# Editing a minibinder against an HTH asnC-type domain-containing protein

The target is an HTH asnC-type domain-containing protein.

Target sequence: MKETQILDDLDINLIAILRKDGRAPVAKLSQILGVSRGTVQNRLDRLLSSGAILGFTIRAHHEVEQNLIKAVMMIEVAGKSTSQVIQKLRGLPELTHLHTTNGAWDLVANIQTTTLTEFDRVLRMVRMTPGVINSETSILLSSI

Starting binder sequence: SAKAVKKRIVRNFARLFDYFSEIQDNPKEEAEIYVEKARRLIRETREIFERHYSFFSGERQNYIERLLKAFAEMAEELRRAKNQ

A model of the two together, with the target as the first chain:
Amino acid sequence: MKETQILDDLDINLIAILRKDGRAPVAKLSQILGVSRGTVQNRLDRLLSSGAILGFTIRAHHEVEQNLIKAVMMIEVAGKSTSQVIQKLRGLPELTHLHTTNGAWDLVANIQTTTLTEFDRVLRMVRMTPGVINSETSILLSSI
Amino acid sequence: SAKAVKKRIVRNFARLFDYFSEIQDNPKEEAEIYVEKARRLIRETREIFERHYSFFSGERQNYIERLLKAFAEMAEELRRAKNQ
């Protein structure tokens, strides 16, 4: 998210509706939120341009997504390197989620690629990131 | 058991990535050892999968087939890259 973005109540409510229905037309959003269509459009444009909304996506049935390679990666990071590692790893779009954790592992990542070659490249990029001490990856055999 | 077979397949896939790393990180002569190890592990993993085929749904069977094929293709691609 870009520097110094502060979301007001209208922004929050707009995002909440769009989380449930990303194709909600401006007229519907205007009606629900009690503001003009112009106000909705200006806010949506601002949220997209600022990066508060990163984009829209679909949730597809697992049969439609069968060709994706998915995995979970546990990552151990050297003491004071966590923020540097996180910055580097967030630059990898194949890491769909990145979480901090406690214990023997410091980060948990979800990885998604279309090819094994890209998967291997991402795995190597993570392992070669300065500050990454160790990683363990489990390819997911099925989606429930 | 089905749990043990699934764990072994996943572990073998992780080992294949380790062999791929060794292929990429070593000169041609040493890399060839790891190409052969990868080929053997792919065959072993395919045999395990085929012996226990009924443990997997049709969808999961197709997915694992594609992964095994992709691993074999990648091993050969990495070998060819070393010959350049």

Nothing here is measured; every structure and outcome comes from a predictive model.

## Y63K

The Y63K variant's engagement with the target likely intensifies relative to the start. Tyr63, on the binder's third helix, rests against the target's Leu141. Lysine keeps that contact and adds hydrogen bonds to the target backbone at Gln66 and Leu68. These bonds plausibly outweigh the packing lost by binder Phe13 and Leu67. Y63K enters the parent sequence, the best design so far, on which each new variant is built.

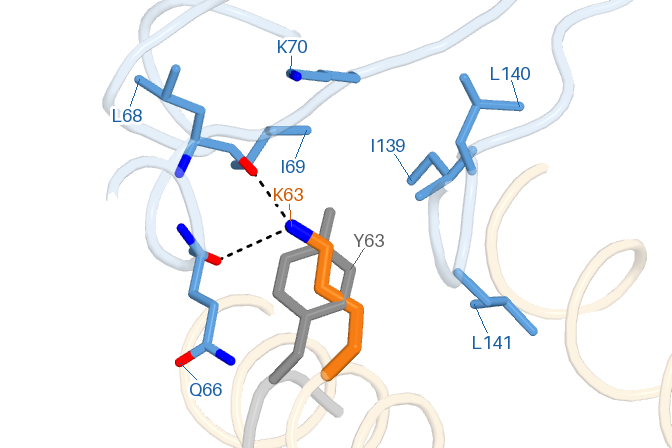
Y63K, with the old side chain in gray, the new one in orange, and target residues including Gln66, Leu68 and Leu141 in blue. The close-ups each come from a single predicted structure, whose polar contacts are dashed; only those that persist from model to model count as bonds in the text.

## R66W

The predicted outcome of R66W is no real change in binding. On the binder's third helix, Arg66 donates a hydrogen bond to the backbone of target Gln66. Tryptophan instead lies against target Asn67 and Ile69, while binder Lys6 loses touch with target Leu141. The gains and losses seem to cancel, and the parent sequence keeps arginine.

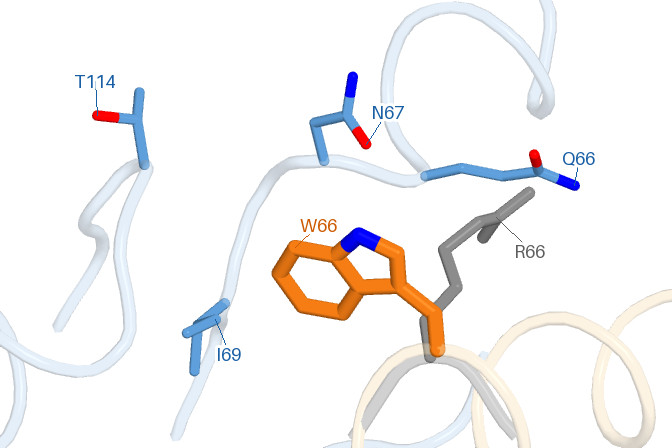
R66W beside target residues Gln66, Asn67 and Ile69.

## F71D

Computed against the parent sequence, F71D is strongly negative for binding. Phe71, on the binder's third helix, sits against target Leu116. With aspartate, the model cannot place the binder reliably, so new contacts cannot be read. Stripping water from a charged group to set it beside leucine is costly, which probably explains the loss. Phe71 stays.

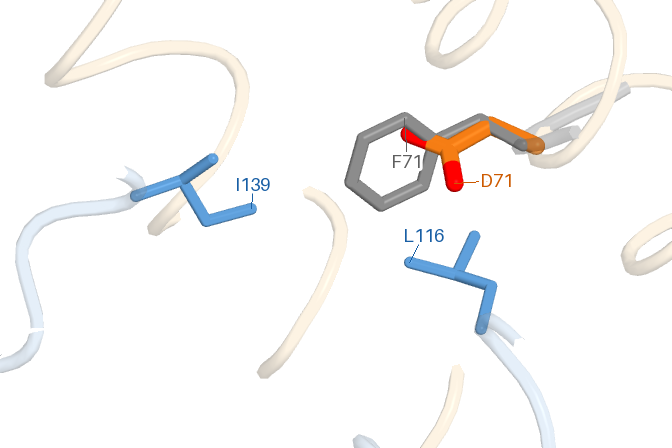
F71D laid onto the parent's pose, with target Leu116 and Ile139.

## Q24F

The Q24F variant's hold on the target likely fades. Gln24, on the binder's first helix, hydrogen-bonds to target Asp120 and leans on target Arg124. The variant yields no trustworthy arrangement of the complex, but phenylalanine cannot supply that hydrogen bond, suggesting that this charged patch prefers a polar partner. The edit is dropped.

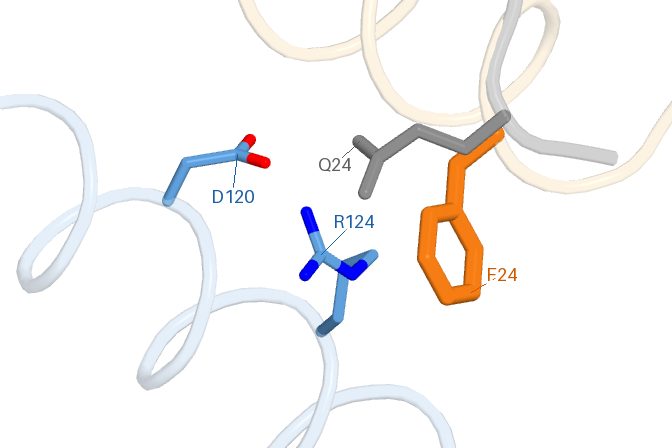
Q24F with target residues Asp120 and Arg124.

## I64V/M74Y

The modelled outcome of I64V/M74Y is a gain in binding. Both positions lie on the binder's third helix. Valine touches target Leu141 as isoleucine does. Tyrosine preserves methionine's contacts with target Leu116, Thr117 and Asp120 and adds a hydrogen bond to Asp120, while binder Phe71 gains contact with target Ile139. The new bond is a tempting explanation, but neither edit is tested alone, so neither can take the credit. Both join the parent sequence.

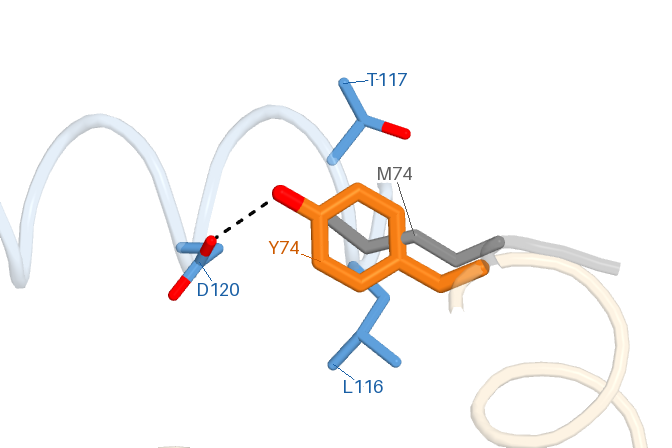
M74Y with target residues Leu116, Thr117 and Asp120.

## R66W alongside I64V/M74Y

Computed against the updated parent sequence, R66W is about flat for binding. Tryptophan again trades arginine's hold on target Gln66 for packing against target Asn67 and Ile69. This time binder Lys63 also loses its bond to the Gln66 backbone. The large ring appears only to repay the polar contacts it displaces, so Arg66 remains.

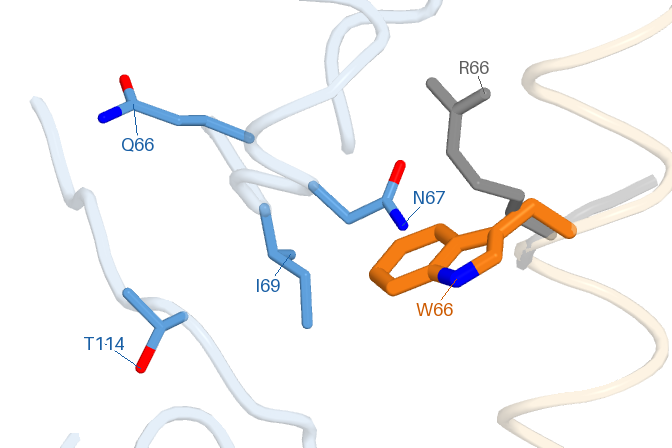
R66W near target residues Gln66, Asn67, Ile69 and Thr114.

## L67I

The L67I variant's engagement with the target likely weakens. Leu67, on the binder's third helix, presses against target Ile139, whereas isoleucine only grazes target Ile139 and Leu141. The two side chains have the same atoms, but isoleucine branches closer to the backbone, which may put its bulk in the wrong place. Leucine is retained.

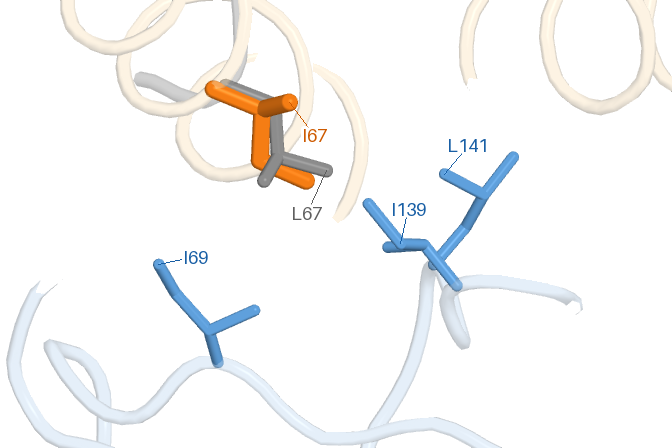
L67I among target residues Ile69, Ile139 and Leu141.

## R60M/V64P

The expected outcome of R60M/V64P is a loss of binding. On the binder's third helix, methionine gives up Arg60's hydrogen bond to target Ser142 and simply rests against that residue and neighboring Leu141. Proline loses Val64's steady contact with target Leu141, and binder Lys63 loses its bond to target Gln66. Proline lacks the backbone NH that a helix needs and is the natural suspect, though the pair cannot be separated here. Neither edit is kept.

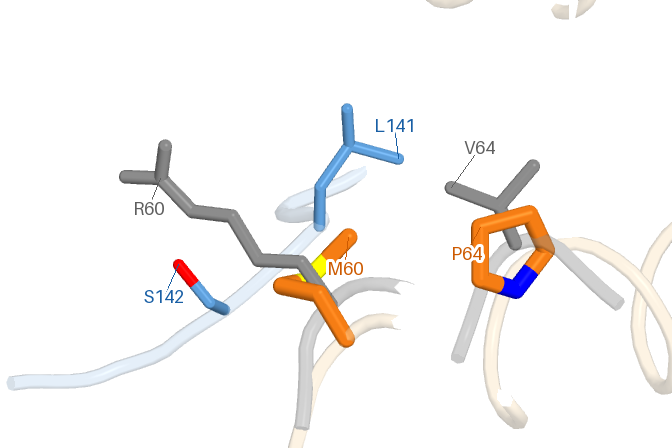
R60M/V64P with target residues Leu141 and Ser142.

## R60E

Computed against the parent sequence, R60E is positive for binding. Glutamate forgoes arginine's hydrogen bond to target Ser142 and lies against target Leu141. Next door, binder Glu59 now touches Ser142 and hydrogen-bonds to the backbone of target Ser143, while binder Arg66 lets go of target Gln66. The benefit may be indirect, with the reversed charge changing how the helix settles against this target loop. R60E is carried forward.

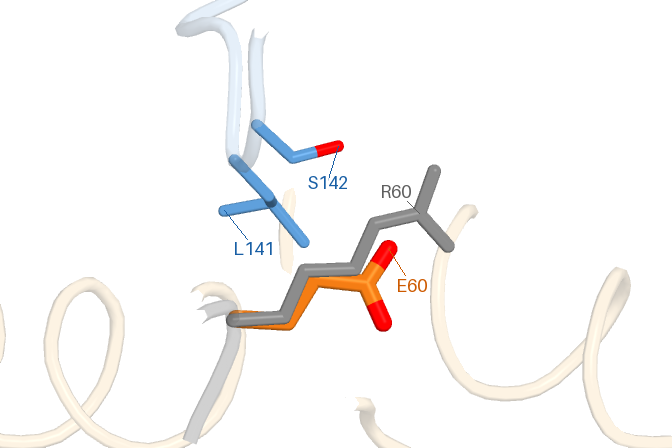
R60E beside target residues Leu141 and Ser142.

## F71Y

The F71Y variant's grip on the target likely loosens. Binder Phe71 now contacts both Leu116 and Ile139 of the target. Tyrosine keeps only Leu116, and binder Phe13 also parts from Ile139. Together with F71D, this suggests a nonpolar site where even an added hydroxyl fits poorly. The parent sequence is unchanged.

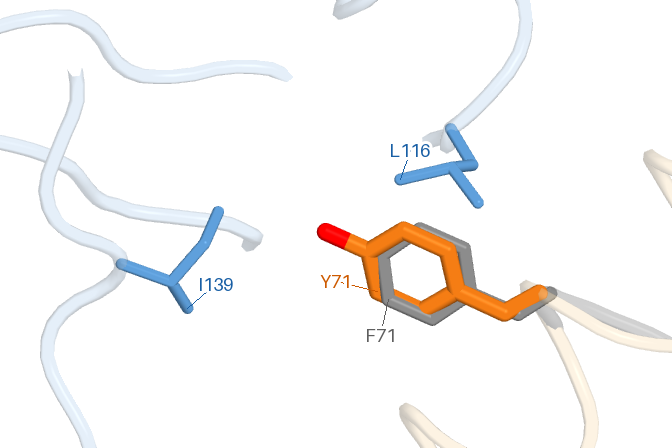
F71Y with target residues Leu116 and Ile139.

## L67F

The predicted outcome of L67F is a large loss of binding. In the current parent sequence, Leu67 touches target Ile69 and Ile139, and phenylalanine touches both too. Binder Val64 loses target Leu141, but that hardly explains so large a drop. Read with L67I, the result suggests that leucine's particular shape matters more than hydrophobicity alone. Leu67 stays.

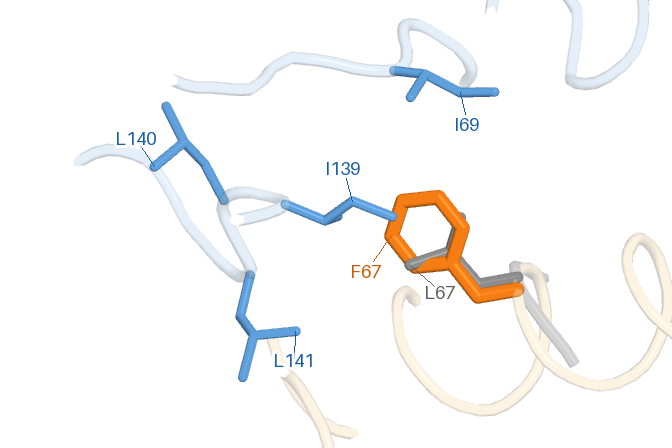
L67F near target residues Ile69, Ile139 and Leu141.

## E60Y

Computed against the parent sequence, E60Y is sharply negative for binding. Tyrosine meets target Leu141 as glutamate does, but other contacts shift. Binder Phe13 moves from target Ile139 to Leu141, and binder Leu67 also leaves Ile139. Binder Glu59 and Arg66 pick up target His62 and Gln66, respectively. The lost charge, the disturbed packing or both could be responsible. The edit is set aside.

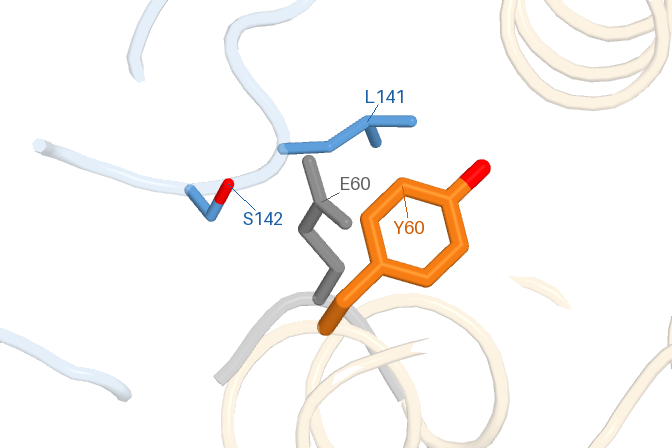
E60Y with target residues Leu141 and Ser142.

## V10M

The V10M variant's engagement with the target likely fades. Val10, on the binder's first helix, nestles against target Ser138 and Leu141. Methionine keeps only Leu141, and binder Phe13 loses target Ile139, although a hydrogen bond appears between binder Glu77 and target Thr117. The longer side chain may prevent a close approach to the target strand. Valine is kept.

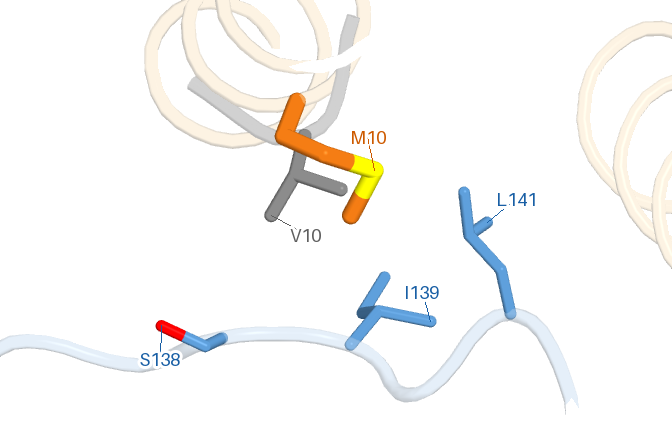
V10M beside target residues Ser138, Ile139 and Leu141.

## S21A

The modelled outcome of S21A is essentially unchanged binding. Ser21, on the binder's first helix, hydrogen-bonds to target Arg124, which alanine merely brushes. Elsewhere, binder Glu59 gains packing and a hydrogen bond with target His62. The serine's bond may be dispensable because binder Gln24 and Asp25 also engage Arg124, or the new contact may offset its loss. The parent sequence retains serine.

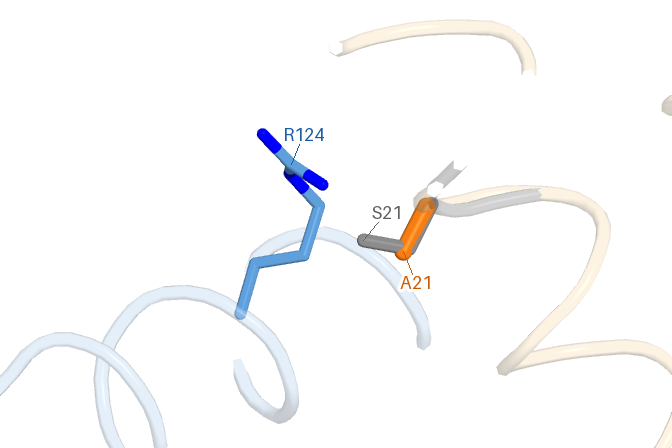
S21A with target residue Arg124.

## F17Y

Computed against the parent sequence, F17Y is strongly negative for binding. Phe17, on the binder's first helix, sits among target Leu116, Phe119, Asp120, Leu123 and Ile139. Tyrosine loses Leu116 and Asp120 and picks up target Thr137. Binder Phe13 and Val64 also lose their contacts with target Ile139 and Leu141, respectively. This largely nonpolar pocket probably cannot take a hydroxyl without displacing the ring. Phe17 remains.

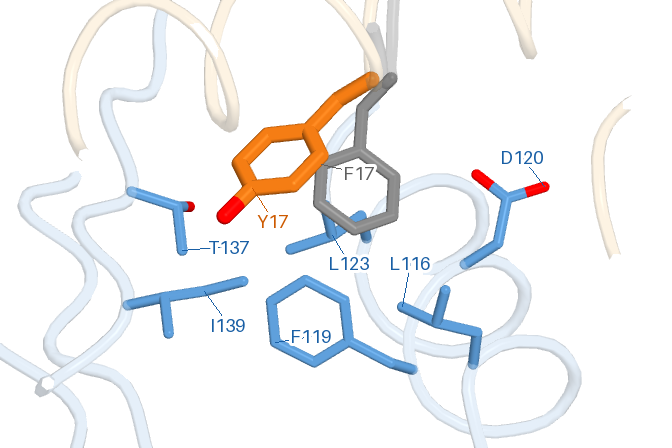
F17Y among target residues Leu116, Phe119, Asp120, Leu123, Thr137 and Ile139.

## E60N

The E60N variant's engagement with the target likely falls steeply. Asparagine exchanges glutamate's contact with target Leu141 for a hydrogen bond to target Ser142. Meanwhile, binder Glu59 and Lys63 lose their bonds to the target backbone at Ser143 and Gln66, and binder Val64 leaves Leu141. Arginine also bonds to Ser142 and also ranks below glutamate, so that bond seems to matter less than a negative charge here. Glu60 stays.

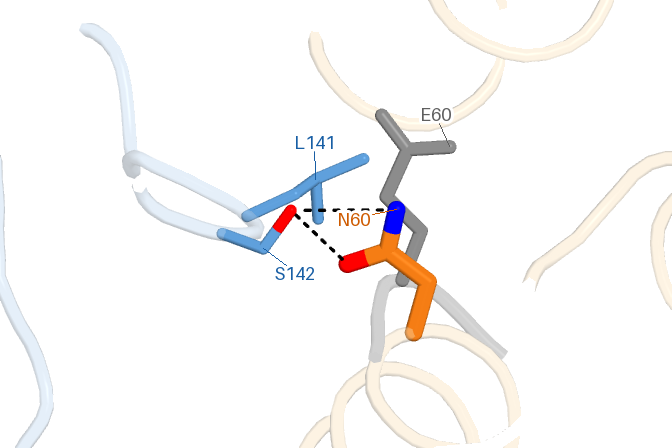
E60N with target residues Leu141 and Ser142.

## R60E/Y63K/I64V/M74Y

The best design in the series combines R60E/Y63K/I64V/M74Y. It is predicted to bind far better than the start, and its interface is modelled with confidence.

Final binder sequence: SAKAVKKRIVRNFARLFDYFSEIQDNPKEEAEIYVEKARRLIRETREIFERHYSFFSGEEQNKVERLLKAFAEYAEELRRAKNQ

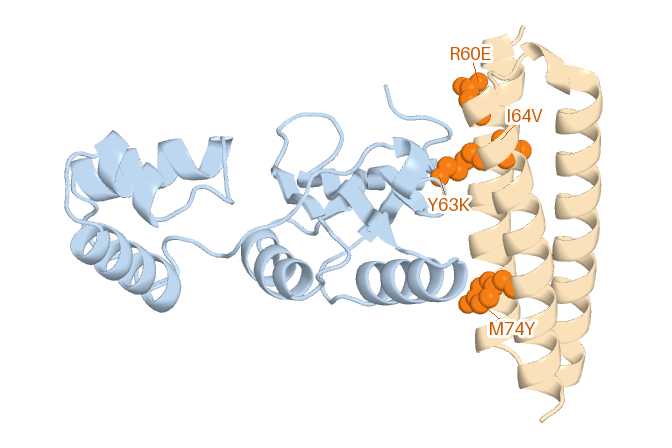
The whole final complex, with the target in pale blue, the binder in pale orange, and side chains that differ from the start as orange spheres.

The predictions favor a closely fitted nonpolar core over the target's Leu116, Ile139 and Leu141. The binder supplies it with a compact valine at position 10, phenylalanines at 17 and 71, and leucine at 67, supported by Phe13 and Ala70. Even conservative edits at those first four positions weaken predicted binding.

Around that core, the predictions favor polar side chains. Binder Lys63 reaches the backbone of a target loop, and Glu60 outperforms arginine, tyrosine and asparagine, although no salt bridge to the target explains why. Binder Gln24 and Tyr74 hydrogen-bond to target Asp120, with Tyr74 supported only in combination with Val64. Binder Asp18 and Asp25 form salt bridges with target Arg127 and Arg124, but no variant tests their worth. Binder positions 21 and 66 look more forgiving, accepting alanine and tryptophan, respectively, with little predicted effect.

On this computed evidence, a binder should avoid hydroxyls on the rings at 17 and 71, a negative charge at 71, a longer side chain at 10, a different shape at 67, a nonpolar ring at 24, and probably proline within its third helix.